Side-chain edits in a minibinder against an ADF-H domain

The binder covers a surface where a lysine-bearing helix with exposed hydrophobic side chains lies beside a beta sheet. The target is an ADF-H domain-containing protein from Dikarya, and this 64-residue minibinder meets it with helices 2 and 3. All structures and binding outcomes here are computed, not measured.

Target sequence: MADVTDPKINEAYEDVRSNKSDTNWVLIDYESDRSDKLVVTKSGSGGLEELREALDTNNASYAYARVTYSNDKESQREKFIFIVWIGPGCKVMRKAKISVHAADVKTVLRVYSIEVAAREKDDLNEEPIVVRLRKAGGASYDGV

Starting binder: SAEERLFAALSRLSPRERERSLNAIIEHNVRGLVRAVERGGERGERRAREIRRFFRSLAAFARQ

Predicted starting complex, target first:
Amino acid sequence: MADVTDPKINEAYEDVRSNKSDTNWVLIDYESDRSDKLVVTKSGSGGLEELREALDTNNASYAYARVTYSNDKESQREKFIFIVWIGPGCKVMRKAKISVHAADVKTVLRVYSIEVAAREKDDLNEEPIVVRLRKAGGASYDGV
Amino acid sequence: SAEERLFAALSRLSPRERERSLNAIIEHNVRGLVRAVERGGERGERRAREIRRFFRSLAAFARQ
């Protein structure tokens, strides 16, 4: 069971969702290799590209991001995604635990269109994610 | 069960062999989890729940 009680986690979630904030992604990491406490480690306004570059290949991390994409020439859509990052150099038991702990994280990061599980930075390229978001089409399906 | 037989077999390995076997098992199931999450829908969600349940059992075994 992960500890998601740090109020900064919910605060960062609400910041990404807010139309009044430029923040469009947040990264959440385990406090240490020996702790199941989760903490906010970074956030930014540079979108998925900036988030992708912030990921550490030696870590398991969660992320939450606002994705903006063109629906047609004159309109855009905004959707939110929940990301489980499982870095290839991450410690073995952490790889197993991050997937189990995702349920605890989702109680705070509760509204999103799709979940993305990623093992390489190229799993977070924007175009394939936008394709998935378009296919989800604003349906109320959660992907849980 | 298959899980009980697996964990019993892992318990008989040397620490080095057990670590290698655990790594391989986890990597296999992480790949399955990624595919299940990308698939989505009822089948993808069910498969992801199965893999997560297995990981809970594996974490409990590894604490022993």
């Amino acid at each position: 069971m992960a500890d998601v009680t740090d109020p900064k986690i919910n605060e960062a979630y609400e910041d990404v969702r807010s139309n009044k904030s430029d923040t469009n992604w947040v990264l959440i990491d385990y406090e240490s290799d020996r702790s199941d406490k989760l903490v906010v480690t970074k956030s930014g306004s540079g979108g998925l590209e900036e988030l992708r570059e912030a990921l550490d290949t030696n870590n398991a991390s969660y992320a939450y991001a606002r994705v903006t994409y063109s629906n047609d020439k004159e309109s855009q859509r905004e959707k939110f995604i929940f990301i489980v990052w499982i870095g290839p150099g991450c410690k073995v038991m952490r790889k197993a635990k991050i997937s189990v702990h995702a349920a605890d994280v989702k109680t705070v990061l509760r509204v999103y269109s799709i979940e993305v599980a990623a093992r390489e930075k190229d799993d977070l390229n924007e175009e394939p994610i936008v394709v998935r978001l378009r296919k989800a089409g604003g349906a109320s399906y959660d992907g849980v | 069960s298959a899980e009980e037989r697996l964990f019993a077999a892992l318990s008989r390995l040397s620490p080095r062999e057990r670590e290698r076997s655990l790594n391989a098992i986890i990597e296999h199931n992480v790949r399955g989890l990624v595919r299940a999450v990308e698939r989505g829908g009822e089948r993808g969600e069910r498969r992801a729940r199965e893999i997560r349940r297995f990981f809970r059992s594996l974490a409990a075994f590894a604490r022993q």

Each trial edits the template, meaning the best design so far. Edited positions always belong to the binder.

Trial 1 changes E to A at position 38, which grazes target R132, and R to A at position 56, which rests on target V100. Predicted affinity improves, and both edits enter the template. The alanines keep those contacts, while binder I26, R31 and V34 gain packing on target K95, R119 and A118, respectively. A closer fit of helix 2 may explain it, though neither edit is isolated.

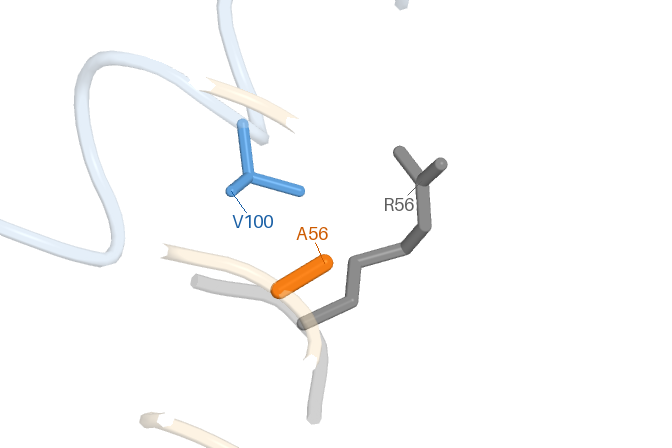
R to A at position 56 beside target V100, with the old side chain gray, the new one orange and the target blue. The close-ups each come from a single predicted structure, whose polar contacts are dashed; some don't hold up in repeat predictions, and the text doesn't count them.

Trial 2 changes A to Y at position 38, at the edge of target R132, and R to Y at position 63, near the like charge of target K97. The pair is predicted to harm binding. Both tyrosines pack on those neighbors, and binder Y63 hydrogen-bonds to the lysine, so the contacts don't explain the loss.

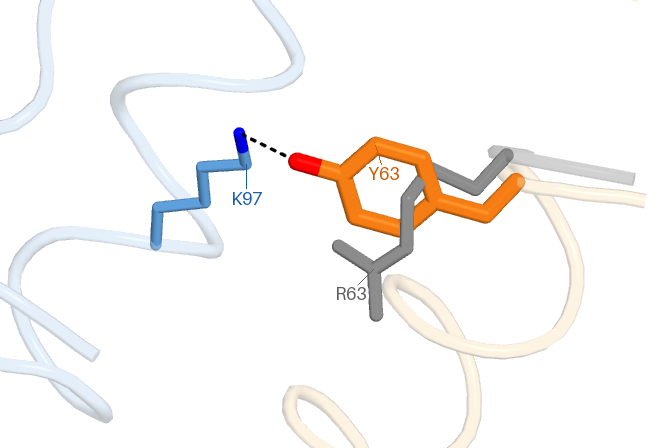
R to Y at position 63, with target K97.

Trial 3 changes R to L at position 52 and L to V at position 58. The arginine sits near target K106, salt-bridges to target E115, and packs on target S99 while hydrogen-bonding to its backbone. The old leucine only brushes target M93. The template has a large advantage in predicted binding. The variant finds no reliable pose, plausibly because leucine cannot make the arginine's polar bonds.

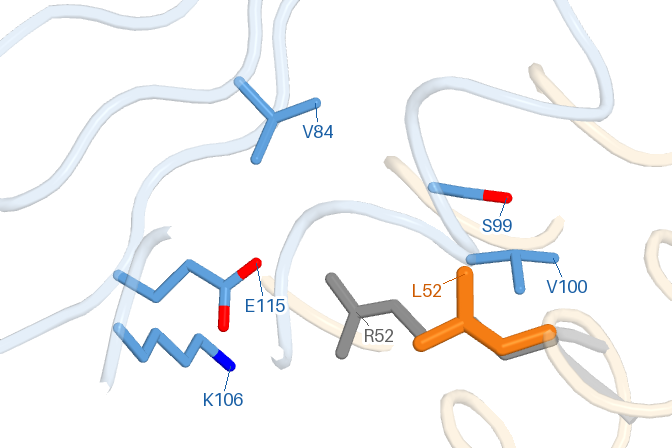
R to L at position 52, overlaid on the template's pose, with target S99, K106 and E115.

Trial 4 changes V to I at position 37 and F to L at position 55. The valine lies across target E115, V116 and A117, with a backbone hydrogen bond to target R132; the phenylalanine covers target A96. In short, expect worse binding. Binder I37 loses target V116 and the hydrogen bond, and binder L55 hardly reaches the surface. Either could be responsible.

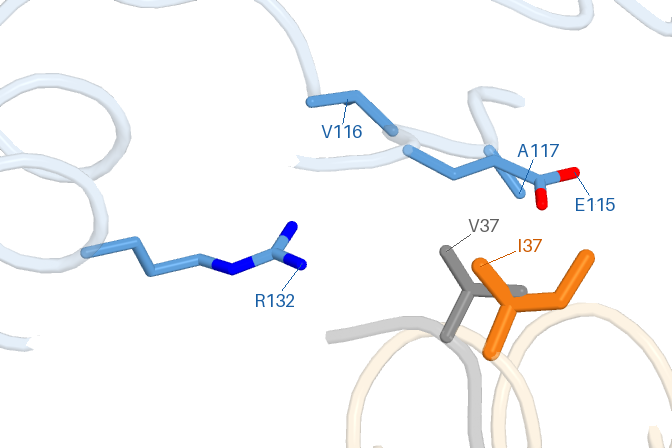
V to I at position 37, with target E115, V116, A117 and R132.

Trial 5 changes only F to L at position 55, over target A96. Predicted affinity drops. Leucine merely skims target A96 and S99, and binder A56 loses target V100. Binder R52 and A59 gain contacts, but apparently too little to replace the ring's packing in this template.

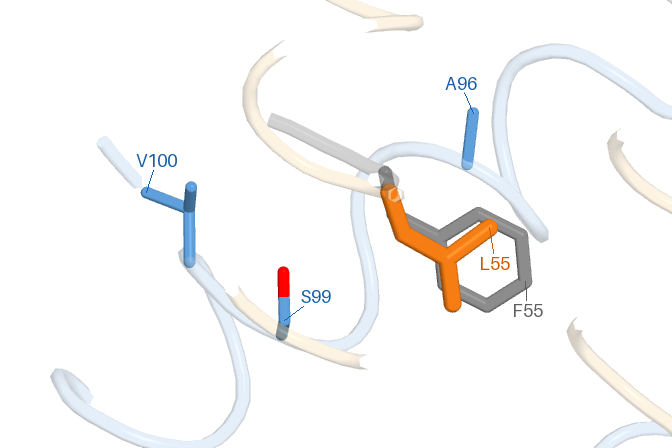
F to L at position 55, with target A96, S99 and V100.

Trial 6 combines V to I at position 30, which sits against target I86 and R119, with F to L at position 55, over target A96. The modelled effect on binding is harmful. Isoleucine adds target K95, but leucine again makes scant contact, and binder R31 and V34 lose target R119 and A118, respectively. The extra bulk does not seem to offset the missing ring.

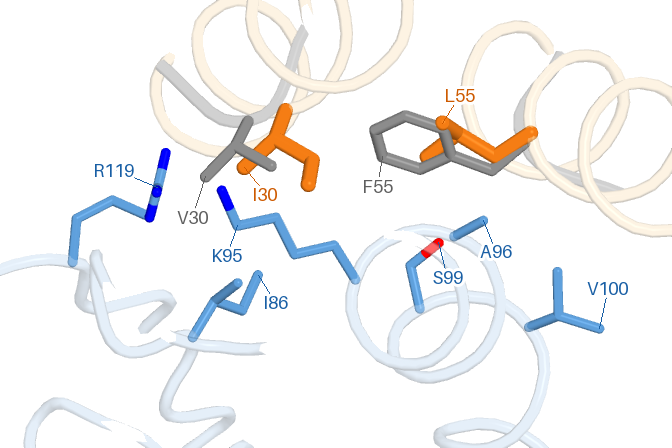
V to I at position 30 and F to L at position 55, with target I86, K95, A96 and R119.

Trial 7 edits the same residues, with the same starting contacts: V to L at position 30 and F to M at position 55. Predicted binding favors the template. Methionine holds target A96, leucine adds target K95, and binder N23 hydrogen-bonds to that lysine. However, binder I26 leaves target V92 and binder R31 leaves target R119, suggesting that helix 2 sits less well.

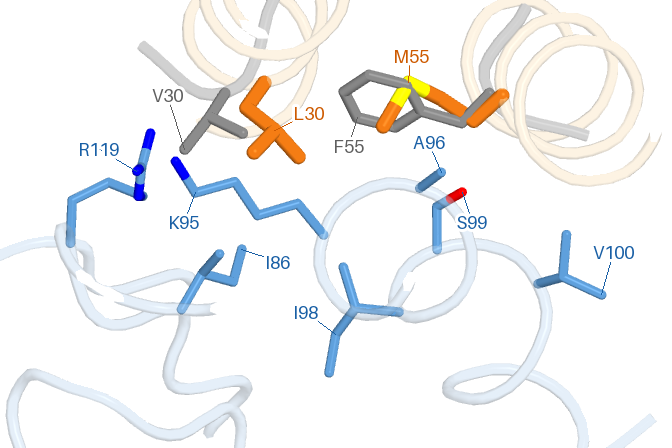
V to L at position 30 and F to M at position 55, with target I86, K95, A96 and R119.

Trial 8 changes A to L at position 59, where alanine just reaches target M93. The short version is much better predicted binding, and the edit joins the template. Leucine nestles against target A96, K97 and V100. It probably fills a gap along the target helix, outweighing losses that include the salt bridge from binder E27 to target R119.

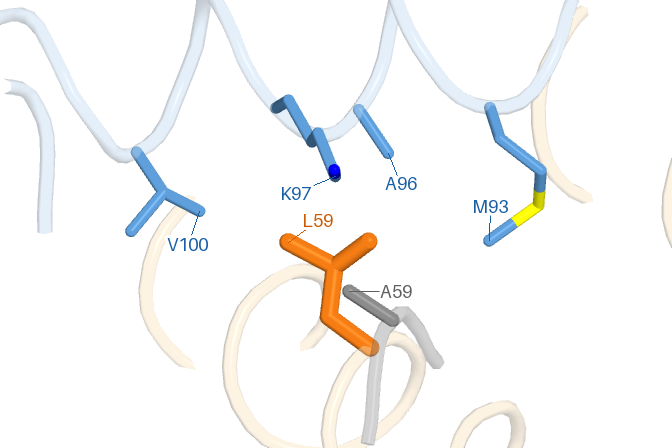
A to L at position 59, with target M93, A96, K97 and V100.

Trial 9 changes L to K at position 33, lightly touching target I86 and S99, and R to K at position 52, the partner of target S99 and E115. Computed affinity falls sharply, and no dependable pose emerges. Lysine may lack arginine's reach and bonding geometry, or a charge at position 33 may be costly to bury.

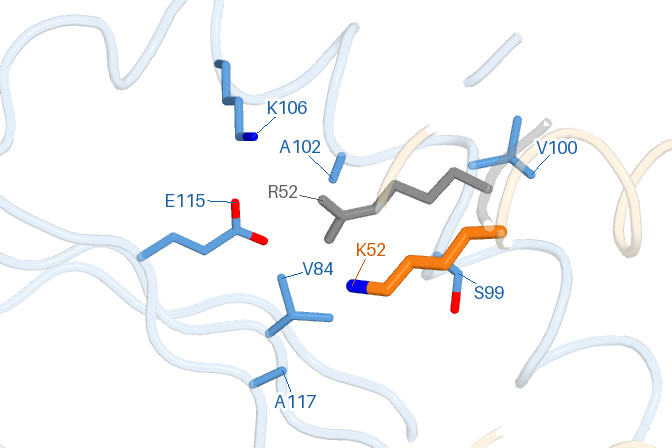
R to K at position 52, overlaid on the template's pose, with target S99, K106 and E115.

Trial 10 changes N to W at position 23, which leans on target V92. This is predicted to be very harmful to binding. The binder can no longer be placed with confidence, so crowding by the large indole is only a guess.

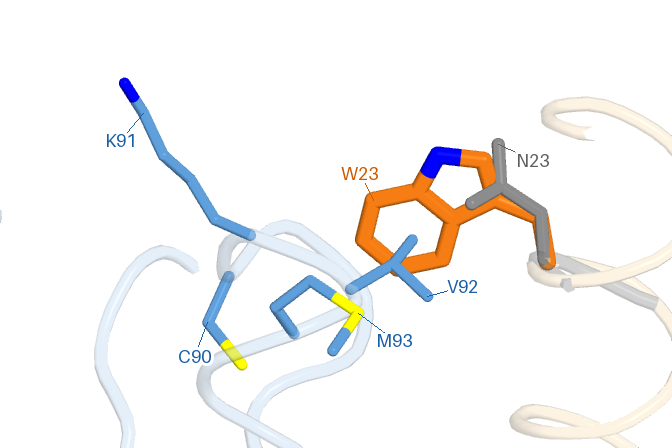
N to W at position 23, overlaid on the template's pose, with target C90 through M93.

Trial 11 changes R to K at position 31, against the like-charged target R119, and A to E at position 38, grazing target R132. Variant and template roughly tie in predicted binding, so the template stays. Both new residues keep the old contacts, which suggests tolerant positions.

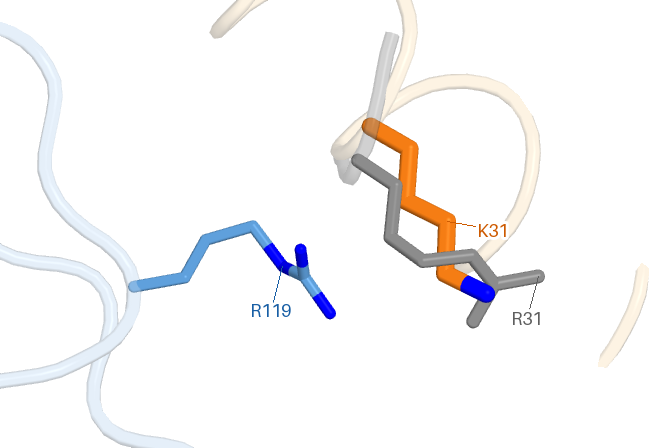
R to K at position 31, with target R119.

Trial 12 changes F to L at position 55, now packed against target A96 and S99, and R to E at position 63, which has no steady partner. In brief, expect better binding; both edits carry forward. Leucine makes only light contact, but glutamate salt-bridges to target K97 and binder L33 settles on target S99. Since the leucine edit hurts alone in trial 5, the bridge may drive the gain, though binder L59 could also make the ring less necessary.

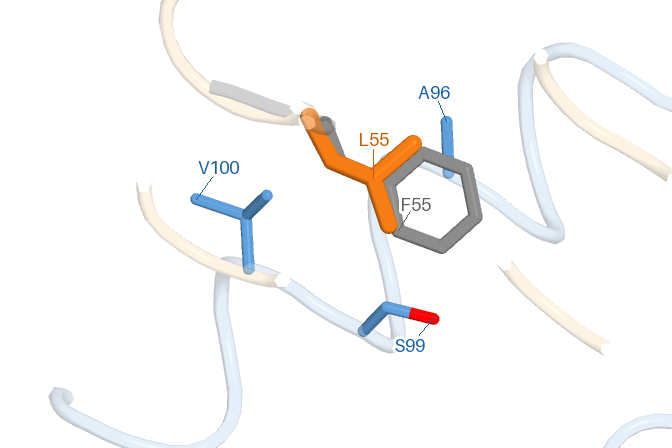
F to L at position 55, with target A96, S99 and V100.

Trial 13 changes E to W at position 27, which touches target V92 and salt-bridges to target K95, and A to Y at position 62, against target M93. Modelled affinity is reduced. Tyrosine keeps its contact and tryptophan still lies on the lysine, but the bridge and the contact with target V92 are gone, a likely source of the loss.

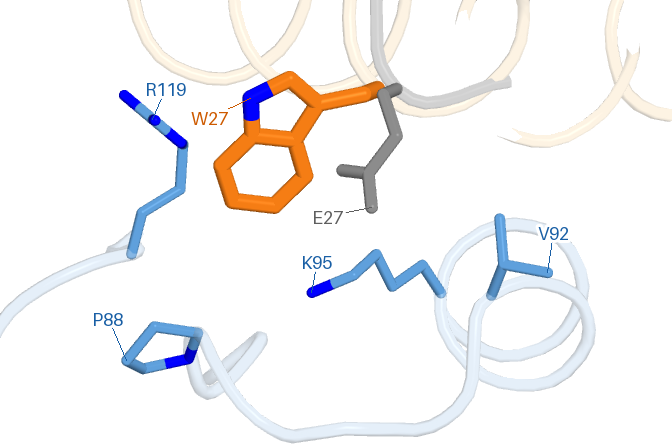
E to W at position 27, with target V92, K95 and R119.

Trial 14 changes N to R at position 23, on target V92, and R to E at position 52, bonded to target S99 and E115. For predicted binding, the pair is severely damaging. There is no trustworthy pose to inspect. Repulsion from target E115 is plausible, and the longer residue at position 23 may contribute.

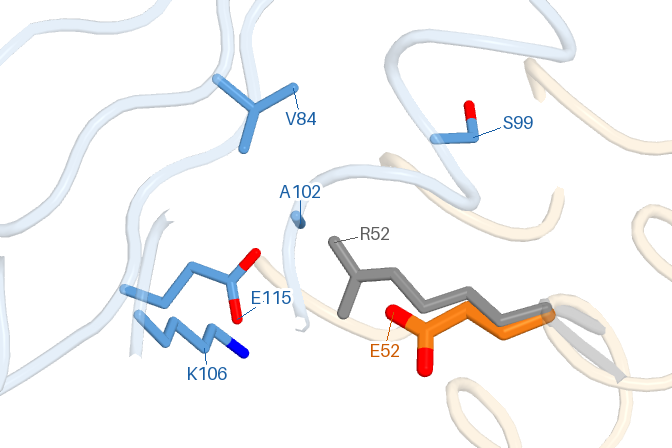
R to E at position 52, overlaid on the template's pose, with target S99, K106 and E115.

Trial 15 pairs I to V at position 26, against target V92 and A96, with the same R to E at position 52. The computed advantage goes to the template by a wide margin. Valine keeps both contacts, whereas glutamate only brushes target S99 and V100, pointing to the lost salt bridge and hydrogen bond as the probable cause.

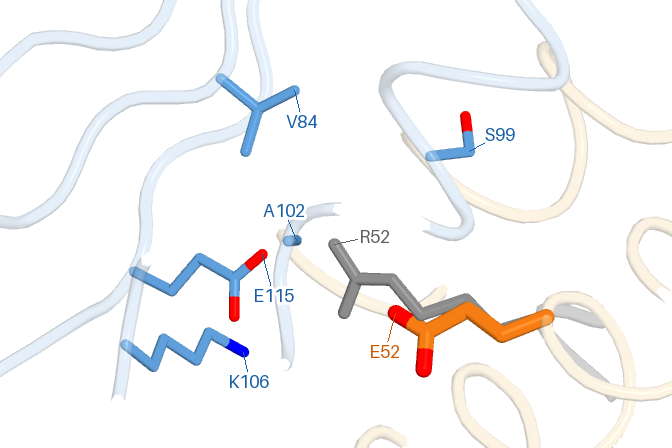
R to E at position 52, with target S99, K106 and E115.

Trial 16 changes R to N at position 52, spanning target S99 and E115, and L to M at position 55, skimming target A96, S99 and V100. Put briefly, expect much worse binding. Methionine packs against target A96 and V100, and asparagine hydrogen-bonds to target S99, but these apparently cannot replace the bridge to target E115.

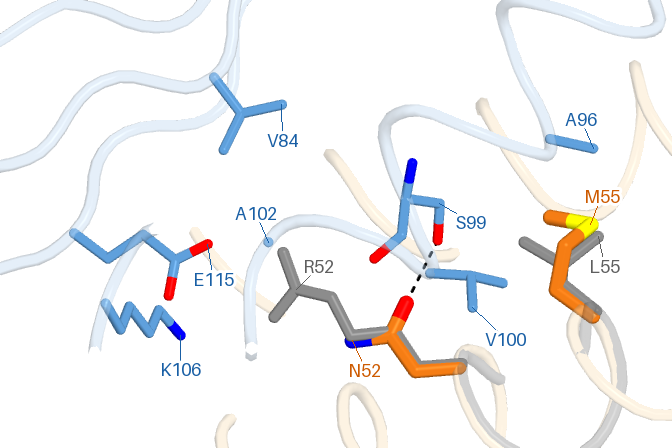
R to N at position 52 and L to M at position 55, with target A96, S99, V100 and E115.

Trial 17 changes A to W at position 38, in slight contact with target R132. Predicted affinity is essentially unchanged, and alanine stays. Tryptophan lies against target P128 and R132, but this patch may be too exposed to reward packing.

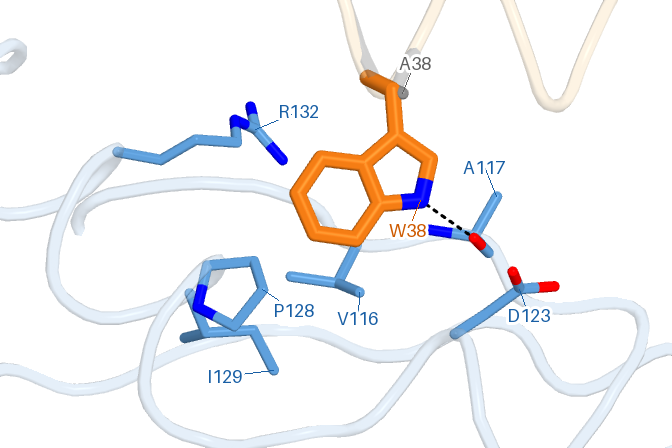
A to W at position 38, with target P128, I129 and R132.

Trial 18 changes A to W at position 56, which rests on target V100. The edit is inconsequential for modelled binding and is not kept. The ring only grazes that valine, so its bulk probably faces solvent.

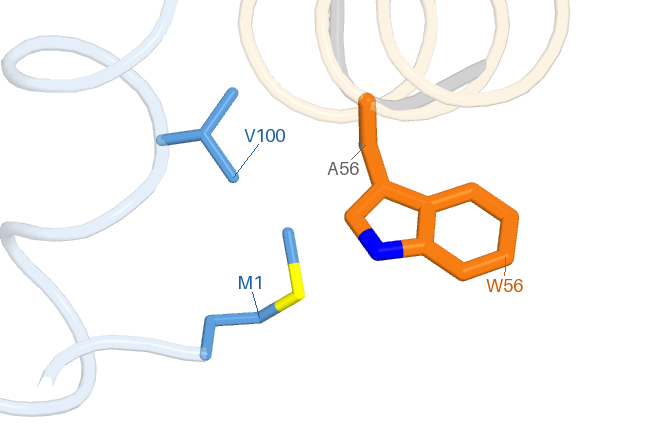
A to W at position 56, with target M1 and V100.

Trial 19 changes L to I at position 22, which has no lasting contact, and V to I at position 30, against target I86 and K95. Predicted binding is about level with the template, which stays. Binder I22 brushes target M93, binder L59 packs against it, and binder I30 adds target R119, all seemingly of little net value.

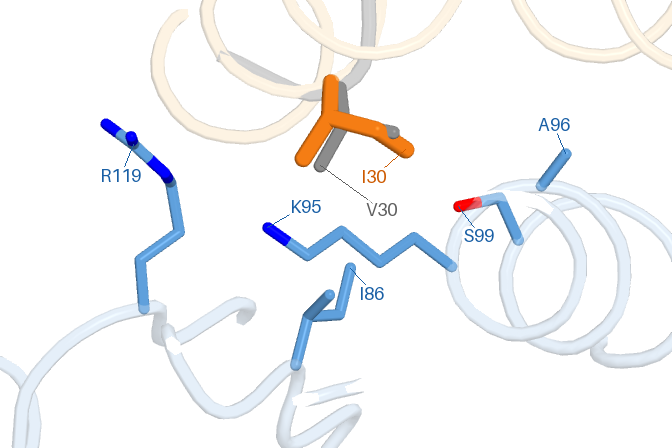
V to I at position 30, with target I86, K95 and R119.

The best design overall comes from trial 12. It differs from the start by binder A38, L55, A56, L59 and E63, and has far better predicted binding and a confidently modelled interface.

Final binder: SAEERLFAALSRLSPRERERSLNAIIEHNVRGLVRAVARGGERGERRAREIRRFLASLLAFAEQ

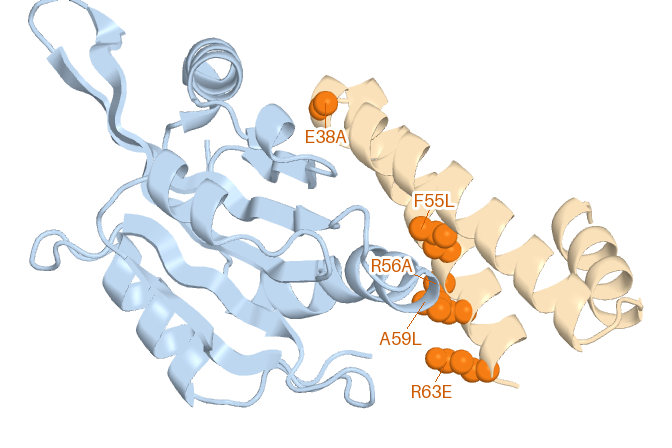
The final complex, with the target pale blue, the binder pale orange and side chains that differ from the start as orange spheres.

On binder helix 3, the predictions favor arginine at 52 to link target S99 and E115, and leucine at 59 to cover target A96, K97 and V100. Glutamate at 63 suits target K97, although its benefit appears only alongside leucine at 55, which is unfavorable alone in an earlier template. On helix 2, they favor glutamate at 27 facing target K95, asparagine at 23 beside target V92, and modest aliphatic side chains at 26, 30, 33, 34 and 37 across the target's helix and strands. Alanine is enough at binder positions 38 and 56.

The predictions argue most strongly against tryptophan at binder position 23 and against replacing binder R52: every variant lacking that arginine fares far worse, even with lysine, though each carries a second edit. They also disfavor the aromatic pairs tried at positions 27 and 62 and at 38 and 63.